Client: The target is a nucleotidyltransferase domain protein from Clostridia.

Target sequence: MDSRNVIRNIAEKYNLQSVGIFGSRSRGDNREDSDYDIFVIGSLSLDEELKLESELENLLNDNVDVVKINENTDKLLLKNIVNDAEVIYSKNNAFENLYKFIERFFIENSDFIHRRETDLID

Starting antibody Fv, numbered sequentially along each chain: VH: EVQLVESGAEVKKPGSSVKVSCKASGGTLSNYYQTWVRQAPGQGLEWVGGFLPLLGKTNYAQKFQGRVTITADESTSTAYMELTSLTSEDTAVYYCARENIYNPDDSHPWGQGTLVTVSS VL: DIQLTQSPSSLSASVGDRVTITCQASQDVYDYFNWYQQKPGKAPNLLIYDASNLLTGVPSRFRGSGSGTDFTFTISSLQPEDIATYYCQQDLYGLGTFGQGTRLEIK

Predicted starting complex, target first:
Amino acid sequence: MDSRNVIRNIAEKYNLQSVGIFGSRSRGDNREDSDYDIFVIGSLSLDEELKLESELENLLNDNVDVVKINENTDKLLLKNIVNDAEVIYSKNNAFENLYKFIERFFIENSDFIHRRETDLID
Amino acid sequence: EVQLVESGAEVKKPGSSVKVSCKASGGTLSNYYQTWVRQAPGQGLEWVGGFLPLLGKTNYAQKFQGRVTITADESTSTAYMELTSLTSEDTAVYYCARENIYNPDDSHPWGQGTLVTVSS
Amino acid sequence: DIQLTQSPSSLSASVGDRVTITCQASQDVYDYFNWYQQKPGKAPNLLIYDASNLLTGVPSRFRGSGSGTDFTFTISSLQPEDIATYYCQQDLYGLGTFGQGTRLEIK
């Protein structure tokens, strides 16, 4: 089963607003033993977040690090996510809204690569 | 359809503070930019500030920096604006608004406005 | 702060006239630019976002154009219900500055 389909199915199961891959696997510079770095947007308790991470690890047969986007998410990490992300699933424009907010509110001209809106979701 | 309902009118003395609430009838606040705009009697619109609850990011107009605090409570779907050190120049109707900044056509409700009167 | 210079400050026109309102930003705001309509005693209503995108349900006689620093709002054929005050707004960096407003009246 394609890893993207696995992640999409889990996003739907947990009623997430958005999910995607970032980090080395999104950029294509991952090592063979690299973790999956996965961002999520949605209402998840800590227990649900840990359960989600475990389910993804079992289905992908790899280590998975889940990052739930919230007010505690490091700002540099947010920039890297929106710049590098492969967005697999976005409901109600959740990722597009985050991308647009970061583009408008956090970015100085020199360090951000603007992606067209149609390129954000496959 | 989401509606924003603001708290009732207030009369305040100079030097005091006011906290206006803005309750959404549905939906989450976290993905939407919460904004506050005021309008003094007979005057134009003046942007006060904005807040994105998902990321805890606030922006305040320079004029209000240090006097305004915008917050939200996700459990009650309510945004708040607190303005301190009030003067008669702060007498205005205070509007809250919510926008989906990616696609404003999706949701752009405004509250009914809260009149704050500052008088001795 | 980014300043917006909106003109004219007031305008009288007849039903059927073409109405043009302009707004100039003190720096490049790209297309992060909106137009609002406010009728007396009511909250403002968004008409146009990102310079040129008309909200669903807004009549097609309303138009927005421009980018960067120079923006234009046009009503192609003025109707009686268009009596209102119109405001431009920029929202680059989430700093939602408004223009001074244009009071539109019908002759």
């Amino acid at each position: 089963m394609d890893s993207r389909n696995v992640i999409r199915n889990i996003a739907e199961k947990y009623n997430l607003q958005s999910v995607g891959i970032f980090g080395s696997r999104s950029r294509g510079d991952n090592r063979e033993d690299s973790d999956y770095d996965i961002f999520v947007i949605g209402s998840l308790s800590l227990d649900e977040e840990l359960k989600l991470e475990s389910e993804l690890e079992n289905l992908l047969n790899d280590n998975v690090d889940v990052v739930k986007i919230n007010e505690n998410t490091d700002k540099l990490l947010l920039k890297n996510i929106v710049n590098d992300a492969e967005v697999i699933y976005s409901k109600n424009n959740a990722f597009e809204n985050l991308y647009k907010f970061i583009e408008r509110f956090f970015i100085e001209n020199s360090d951000f690569i603007h992606r067209r809106e149609t390129d954000l979701i496959d | 359809e989401v509606q924003l309902v603001e708290s009732g009118a207030e009369v305040k003395k100079p030097g005091s503070s006011v906290k206006v609430s803005c309750k959404a009838s549905g939906g989450t606040l976290s993905n939407y930019y919460q904004t506050w705009v005021r309008q003094a009697p007979g005057q134009g619109l003046e942007w006060v500030g904005g807040f994105l609850p998902l990321l805890g990011k606030t922006n305040y107009a320079q004029k209000f920096q240090g006097r305004v605090t915008i917050t939200a409570d996700e459990s009650t779907s309510t945004a708040y604006m607190e303005l301190t050190s009030l003067t008669s120049e702060d007498t205005a109707v205070y509007y809250c608004a919510r926008e989906n900044i990616y696609n404003p056509d999706d949701s752009h409700p405004w509250g009914q406005g809260t009149l704050v009167t500052v008088s001795s | 702060d980014i300043q917006l210079t909106q003109s004219p400050s007031s305008l009288s026109a007849s039903v059927g006239d073409r109405v043009t309102i302009t707004c100039q930003a003190s720096q490049d705001v790209y297309d992060y630019f909106n137009w609002y309509q406010q009728k007396p005693g009511k909250a403002p209503n968004l008409l146009i976002y990102d310079a040129s995108n008309l909200l669903t349900g807004v009549p097609s006689r309303f138009r927005g154009s421009g980018s960067g620093t120079d923006f234009t709002f046009t009503i192609s054929s003025l109707q009686p219900e268009d009596i209102a005050t119109y405001y431009c707004q920029q929202d680059l960096y989430g700093l939602g500055t408004f223009g001074q407003g244009t009071r539109l009246e019908i002759k």

Consultant: All structures here are computed, as is every verdict on whether binding rises, falls or holds; nothing is measured.

Client: The first trial changes VH: N to K at position 31, L to R at 55, Y to L at 102 and N to H at 103. What happens?

Consultant: The set is predicted to impair binding severely, leaving no reliable pose. In the starting design, VH N31 and Y102 make backbone hydrogen bonds to the target's N97, while VH L55 lies against its L78, L98 and F101. A charged arginine may suit that oily patch poorly, but no substitution can be singled out.

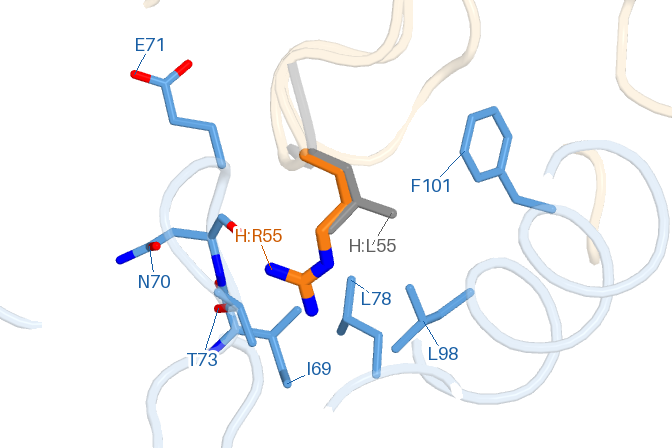
L to R at VH 55, laid onto the earlier pose near target L78, L98 and F101, with the old side chain gray, the new orange and target residues blue. These views use one predicted model apiece and draw its polar contacts as dashes; the text counts only contacts that most of the models share.

Client: What about L to P at VH position 52, L to S at VH 55, Y to W at VH 102 and Y to V at VL 93?

Consultant: The modelled interaction gets much weaker, with no dependable placement. VH L52 in CDR-H2 and its neighbor L55 both cover the target's F101, so proline and serine may remove useful hydrophobic surface. The starting design remains the incumbent.

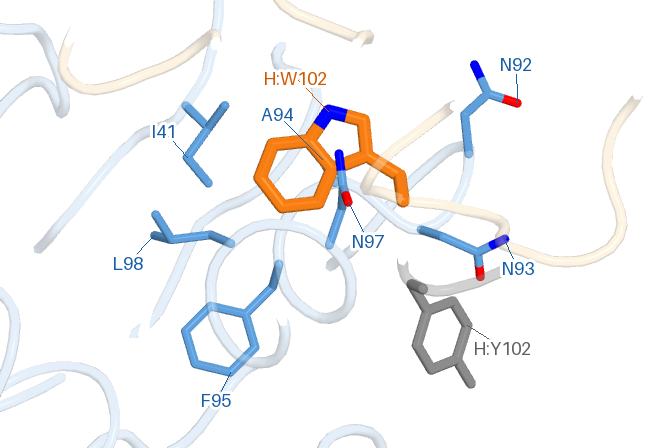
Y to W at VH 102, laid onto the earlier pose near target I41, N97 and L98.

Client: And Y to L at VH position 102 alone?

Consultant: This is predicted to improve binding and becomes the incumbent. In CDR-H3, the tyrosine rested against the target's E96 and E117; leucine instead meets I41 and L98, keeping the backbone hydrogen bond to N97. Those nonpolar partners probably suit it well. The pose also shifts: VH L52 reaches the target's F105, while VH N31 and L54 lose backbone hydrogen bonds.

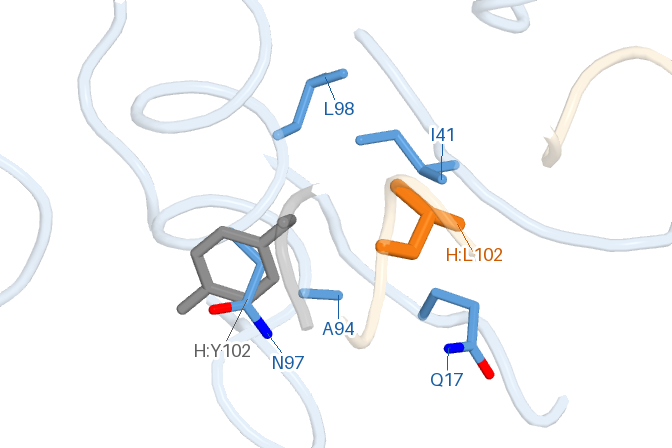
Y to L at VH 102, with the old binder laid onto the new pose near target I41, N97 and L98.

Client: Next is L to F at VH position 54 with Y to V at VL 32.

Consultant: The modelled interface deteriorates sharply, and no pose is trustworthy. In the incumbent, VH L54 touches the target's N70 and L78, while VL Y32 in CDR-L1 hydrogen-bonds to E103 and leans on R104. Phenylalanine may crowd the first site, or valine fall short at the second.

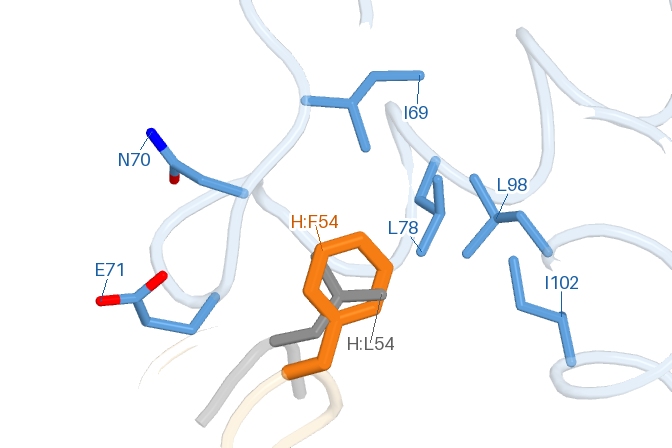
L to F at VH 54, near target N70, L78 and L98.

Client: Suppose VH takes Y to F at position 33, L to I at 54 and L to M at 102, with L to F at VL 92?

Consultant: Together they are predicted to be damaging, so the incumbent stays. VH F33 and M102 keep their predecessors' partners, and VL F92 settles against the target's I107. However, VH I54 no longer reaches the target's L78, and VL Y30 leaves I107. Those losses may matter, though the contacts give no clear explanation.

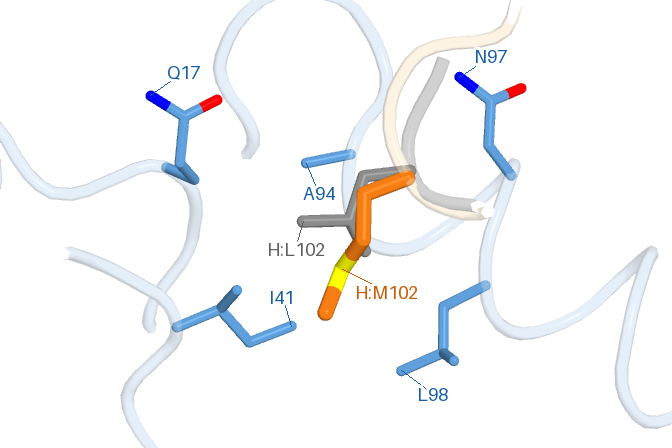
L to M at VH 102, near target I41, N97 and L98.

Client: How does L to W at VH position 52 fare?

Consultant: The modelled interaction gets weaker, and leucine stays. Tryptophan adds the target's I102 to the existing contacts with F101 and F105, but VH L102 loses the target's L98. The larger ring may nudge CDR-H3 out of its seat.

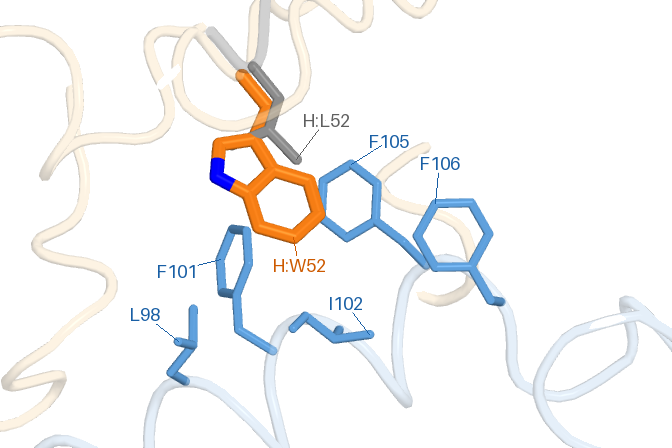
L to W at VH 52, near target F101, I102 and F105.

Client: Now take G to F at VH position 56, L to D at VH 102, D to E at VL 91 and L to F at VL 92.

Consultant: This combination is predicted to be highly damaging and yields no convincing pose. Aspartate would put a charge where VH L102 meets the target's nonpolar I41 and L98, a plausible cost. Replacing VH G56 could also strain CDR-H2, so the cause is unresolved.

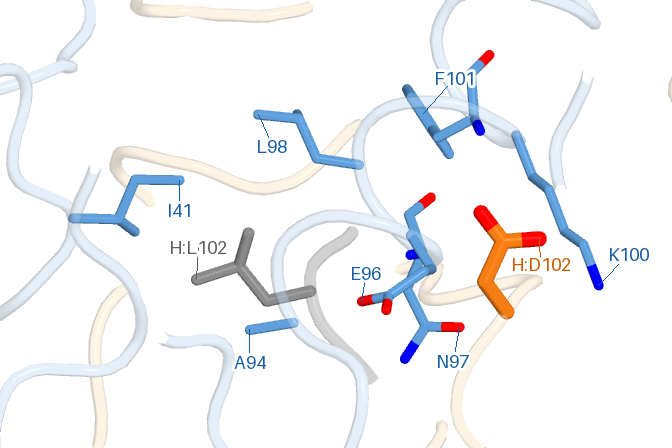
L to D at VH 102, laid onto the earlier pose near target I41, N97 and L98.

Client: What does Y to F at VL position 32 do?

Consultant: The modelled interface improves, giving a new incumbent. Removing the hydroxyl costs the hydrogen bond to the target's E103, but the ring now lies against K100, E103 and I107 as well as R104. Charged residues have nonpolar stems, which an aromatic face can cover, and that broader packing may explain the gain. VL Y30 also gains a hydrogen bond to the target's E108.

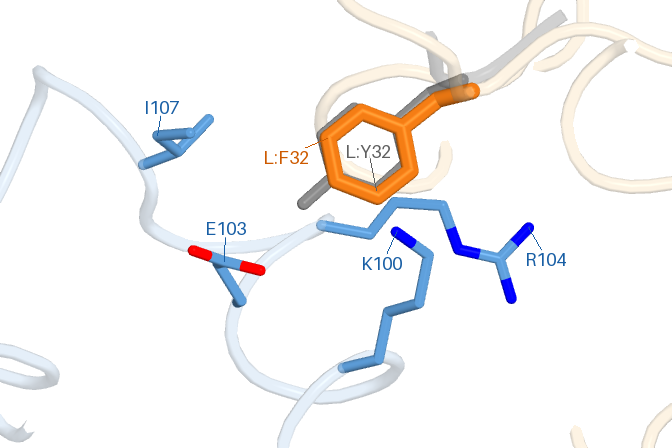
Y to F at VL 32, near target K100, E103, R104 and I107.

Client: And S to L at VH position 30?

Consultant: It is predicted to impair binding, so serine stays. Both side chains at this CDR-H1 position touch the target's N70 and E71, but only serine hydrogen-bonds to E71. Leucine probably leaves that carboxylate less well satisfied.

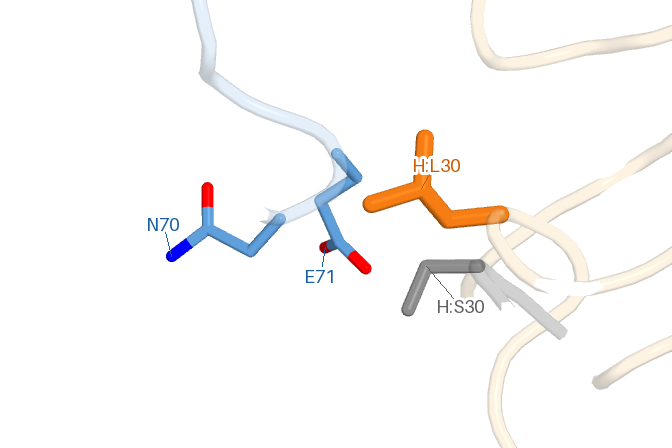
S to L at VH 30, beside target N70 and E71.

Client: What about S to T at VH position 30, L to N at VH 102, D to T at VL 50 and G to P at VL 94?

Consultant: Predicted binding is far weaker, with no credible pose. Asparagine brings a polar amide to the hydrophobic site of VH L102, while proline restricts CDR-L3 near the target's R104 and F105. Either could hurt, as could disturbing VL D50 against the target's K100.

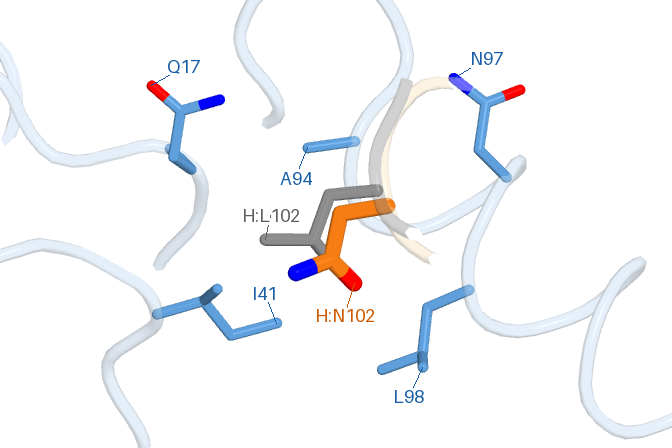
L to N at VH 102, laid onto the earlier pose near target I41, N97 and L98.

Client: How about Y to S at VL position 30?

Consultant: The modelled interface deteriorates, and the incumbent holds. This CDR-L1 tyrosine lies against the target's I107 and E108 and hydrogen-bonds to the latter. Serine makes no lasting contact, presumably because it is too short.

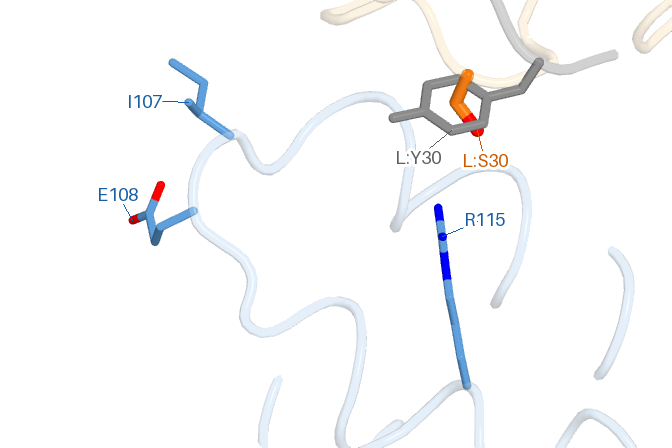
Y to S at VL 30, near target I107, E108 and R115.

Client: Then G to L at VL position 94?

Consultant: That is predicted to impair binding greatly. Glycine only grazes the target's R104 and F105, whereas leucine presses against both and F101. Meanwhile VH Y33 loses the target's F105, VH L54 loses L78 and VH L55 loses F106. The added bulk seems to displace VH from its hydrophobic partners, so glycine stays.

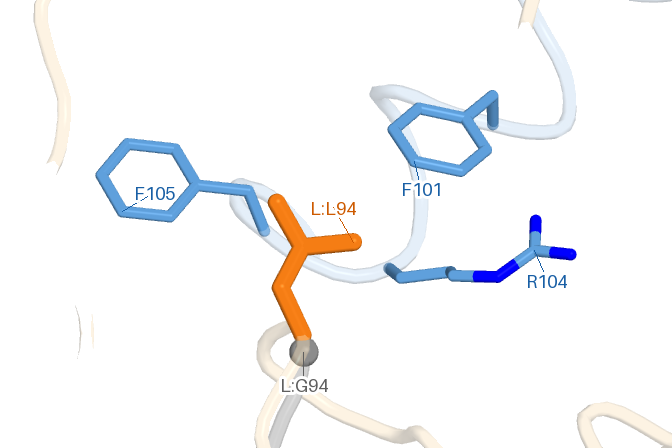
G to L at VL 94, near target F101, R104 and F105.

Client: What follows from F to L at VL position 32?

Consultant: The modelled interaction gets far weaker, and the incumbent is unchanged. Of the ring's target partners, K100, E103, R104 and I107, leucine retains only R104. A new salt bridge from VL D50 to the target's K100 does not compensate. The site appears to need a broad aromatic face.

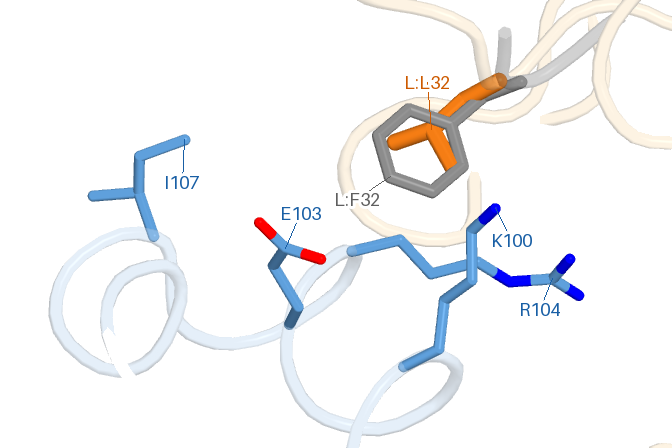
F to L at VL 32, near target K100, E103, R104 and I107.

Client: And E to Q at VH position 99 with F to Y at VL 32?

Consultant: The pair is predicted to be advantageous and becomes the incumbent. VH Q99 in CDR-H3 stays against the target's F101 but gives up glutamate's salt bridge to R104, which gains one with VL D50. VL Y32 regains its hydrogen bond to E103 while covering K100, R104 and I107. Since phenylalanine outperformed tyrosine earlier, the glutamine may be responsible or may change which ring fits best, but neither substitution is isolated here.

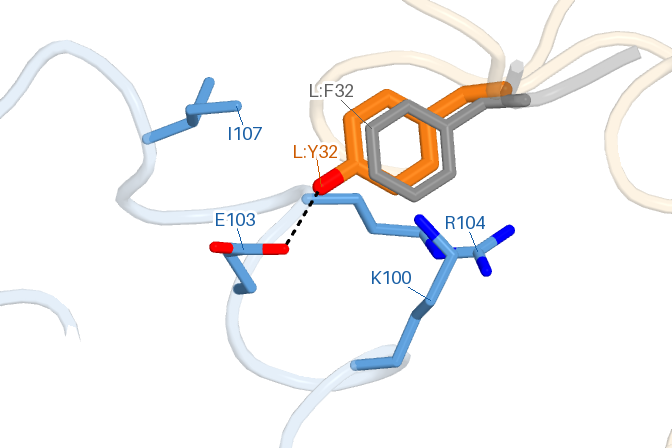
F to Y at VL 32, near target K100, E103, R104 and I107.

Client: What about Y to F at VH position 33, plus three in VL: Y to R at 30, D to E at 91 and Y to G at 93?

Consultant: The modelled interface improves, and all four are carried forward. VL R30 trades tyrosine's contacts with the target's I107 and E108 for a salt bridge to E103. VL E91 keeps the salt bridge to R104. VL G93 loses a hydrogen bond to E108 but preserves the backbone one to R104. VH F33 still covers the target's F101 and F105. The new charge pair may help, but the credit belongs to the group.

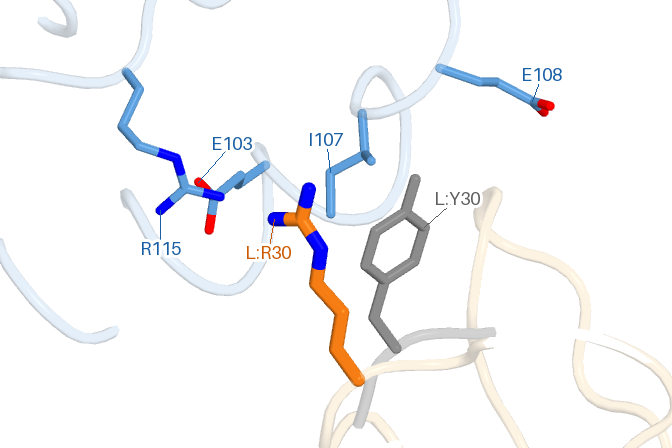
Y to R at VL 30, near target E103, I107 and E108.

Client: Which design is best overall?

Consultant: This latest incumbent, which is predicted to bind far better than the start, with a confidently modelled interface. It carries F33, Q99 and L102 in VH, and R30, E91 and G93 in VL.

Final sequence: VH: EVQLVESGAEVKKPGSSVKVSCKASGGTLSNYFQTWVRQAPGQGLEWVGGFLPLLGKTNYAQKFQGRVTITADESTSTAYMELTSLTSEDTAVYYCARQNILNPDDSHPWGQGTLVTVSS VL: DIQLTQSPSSLSASVGDRVTITCQASQDVRDYFNWYQQKPGKAPNLLIYDASNLLTGVPSRFRGSGSGTDFTFTISSLQPEDIATYYCQQELGGLGTFGQGTRLEIK

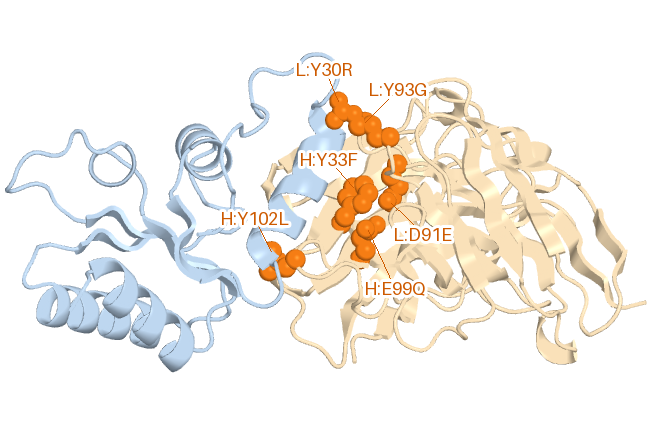
The whole final complex, with the target pale blue, the binder pale orange and side chains that differ from the start as orange spheres.

Client: So what does this target want from a binder?

Consultant: The predictions favor covering the target's helical stretch from N97 to F106 with a hydrophobic VH surface and a more charged VL one.

In VH, they favor an aromatic at 33 and leucine at 52 against the target's F101 and F105, with leucines at 54 and 55 extending the coverage to L78, I102 and F106. Leucine at VH 102 suits the target's I41 and L98, while VH I101 adds packing and a backbone hydrogen bond. Serine is preferred to leucine at VH 30, beside the target's E71.

In VL, they favor an aromatic at 32 across the target's K100 and R104. The best design surrounds it with complementary charges: VL D31 for the target's K100, VL R30 for E103, and VL D50 and E91 for R104.

They argue against tryptophan at VH 52, bulk at VL 94, leucine at VL 32 and a short side chain at VL 30. Polar replacements at VH 55 and 102 also look risky, though they appear only in combinations. Added contacts are a poor guide when a larger side chain costs its neighbors theirs.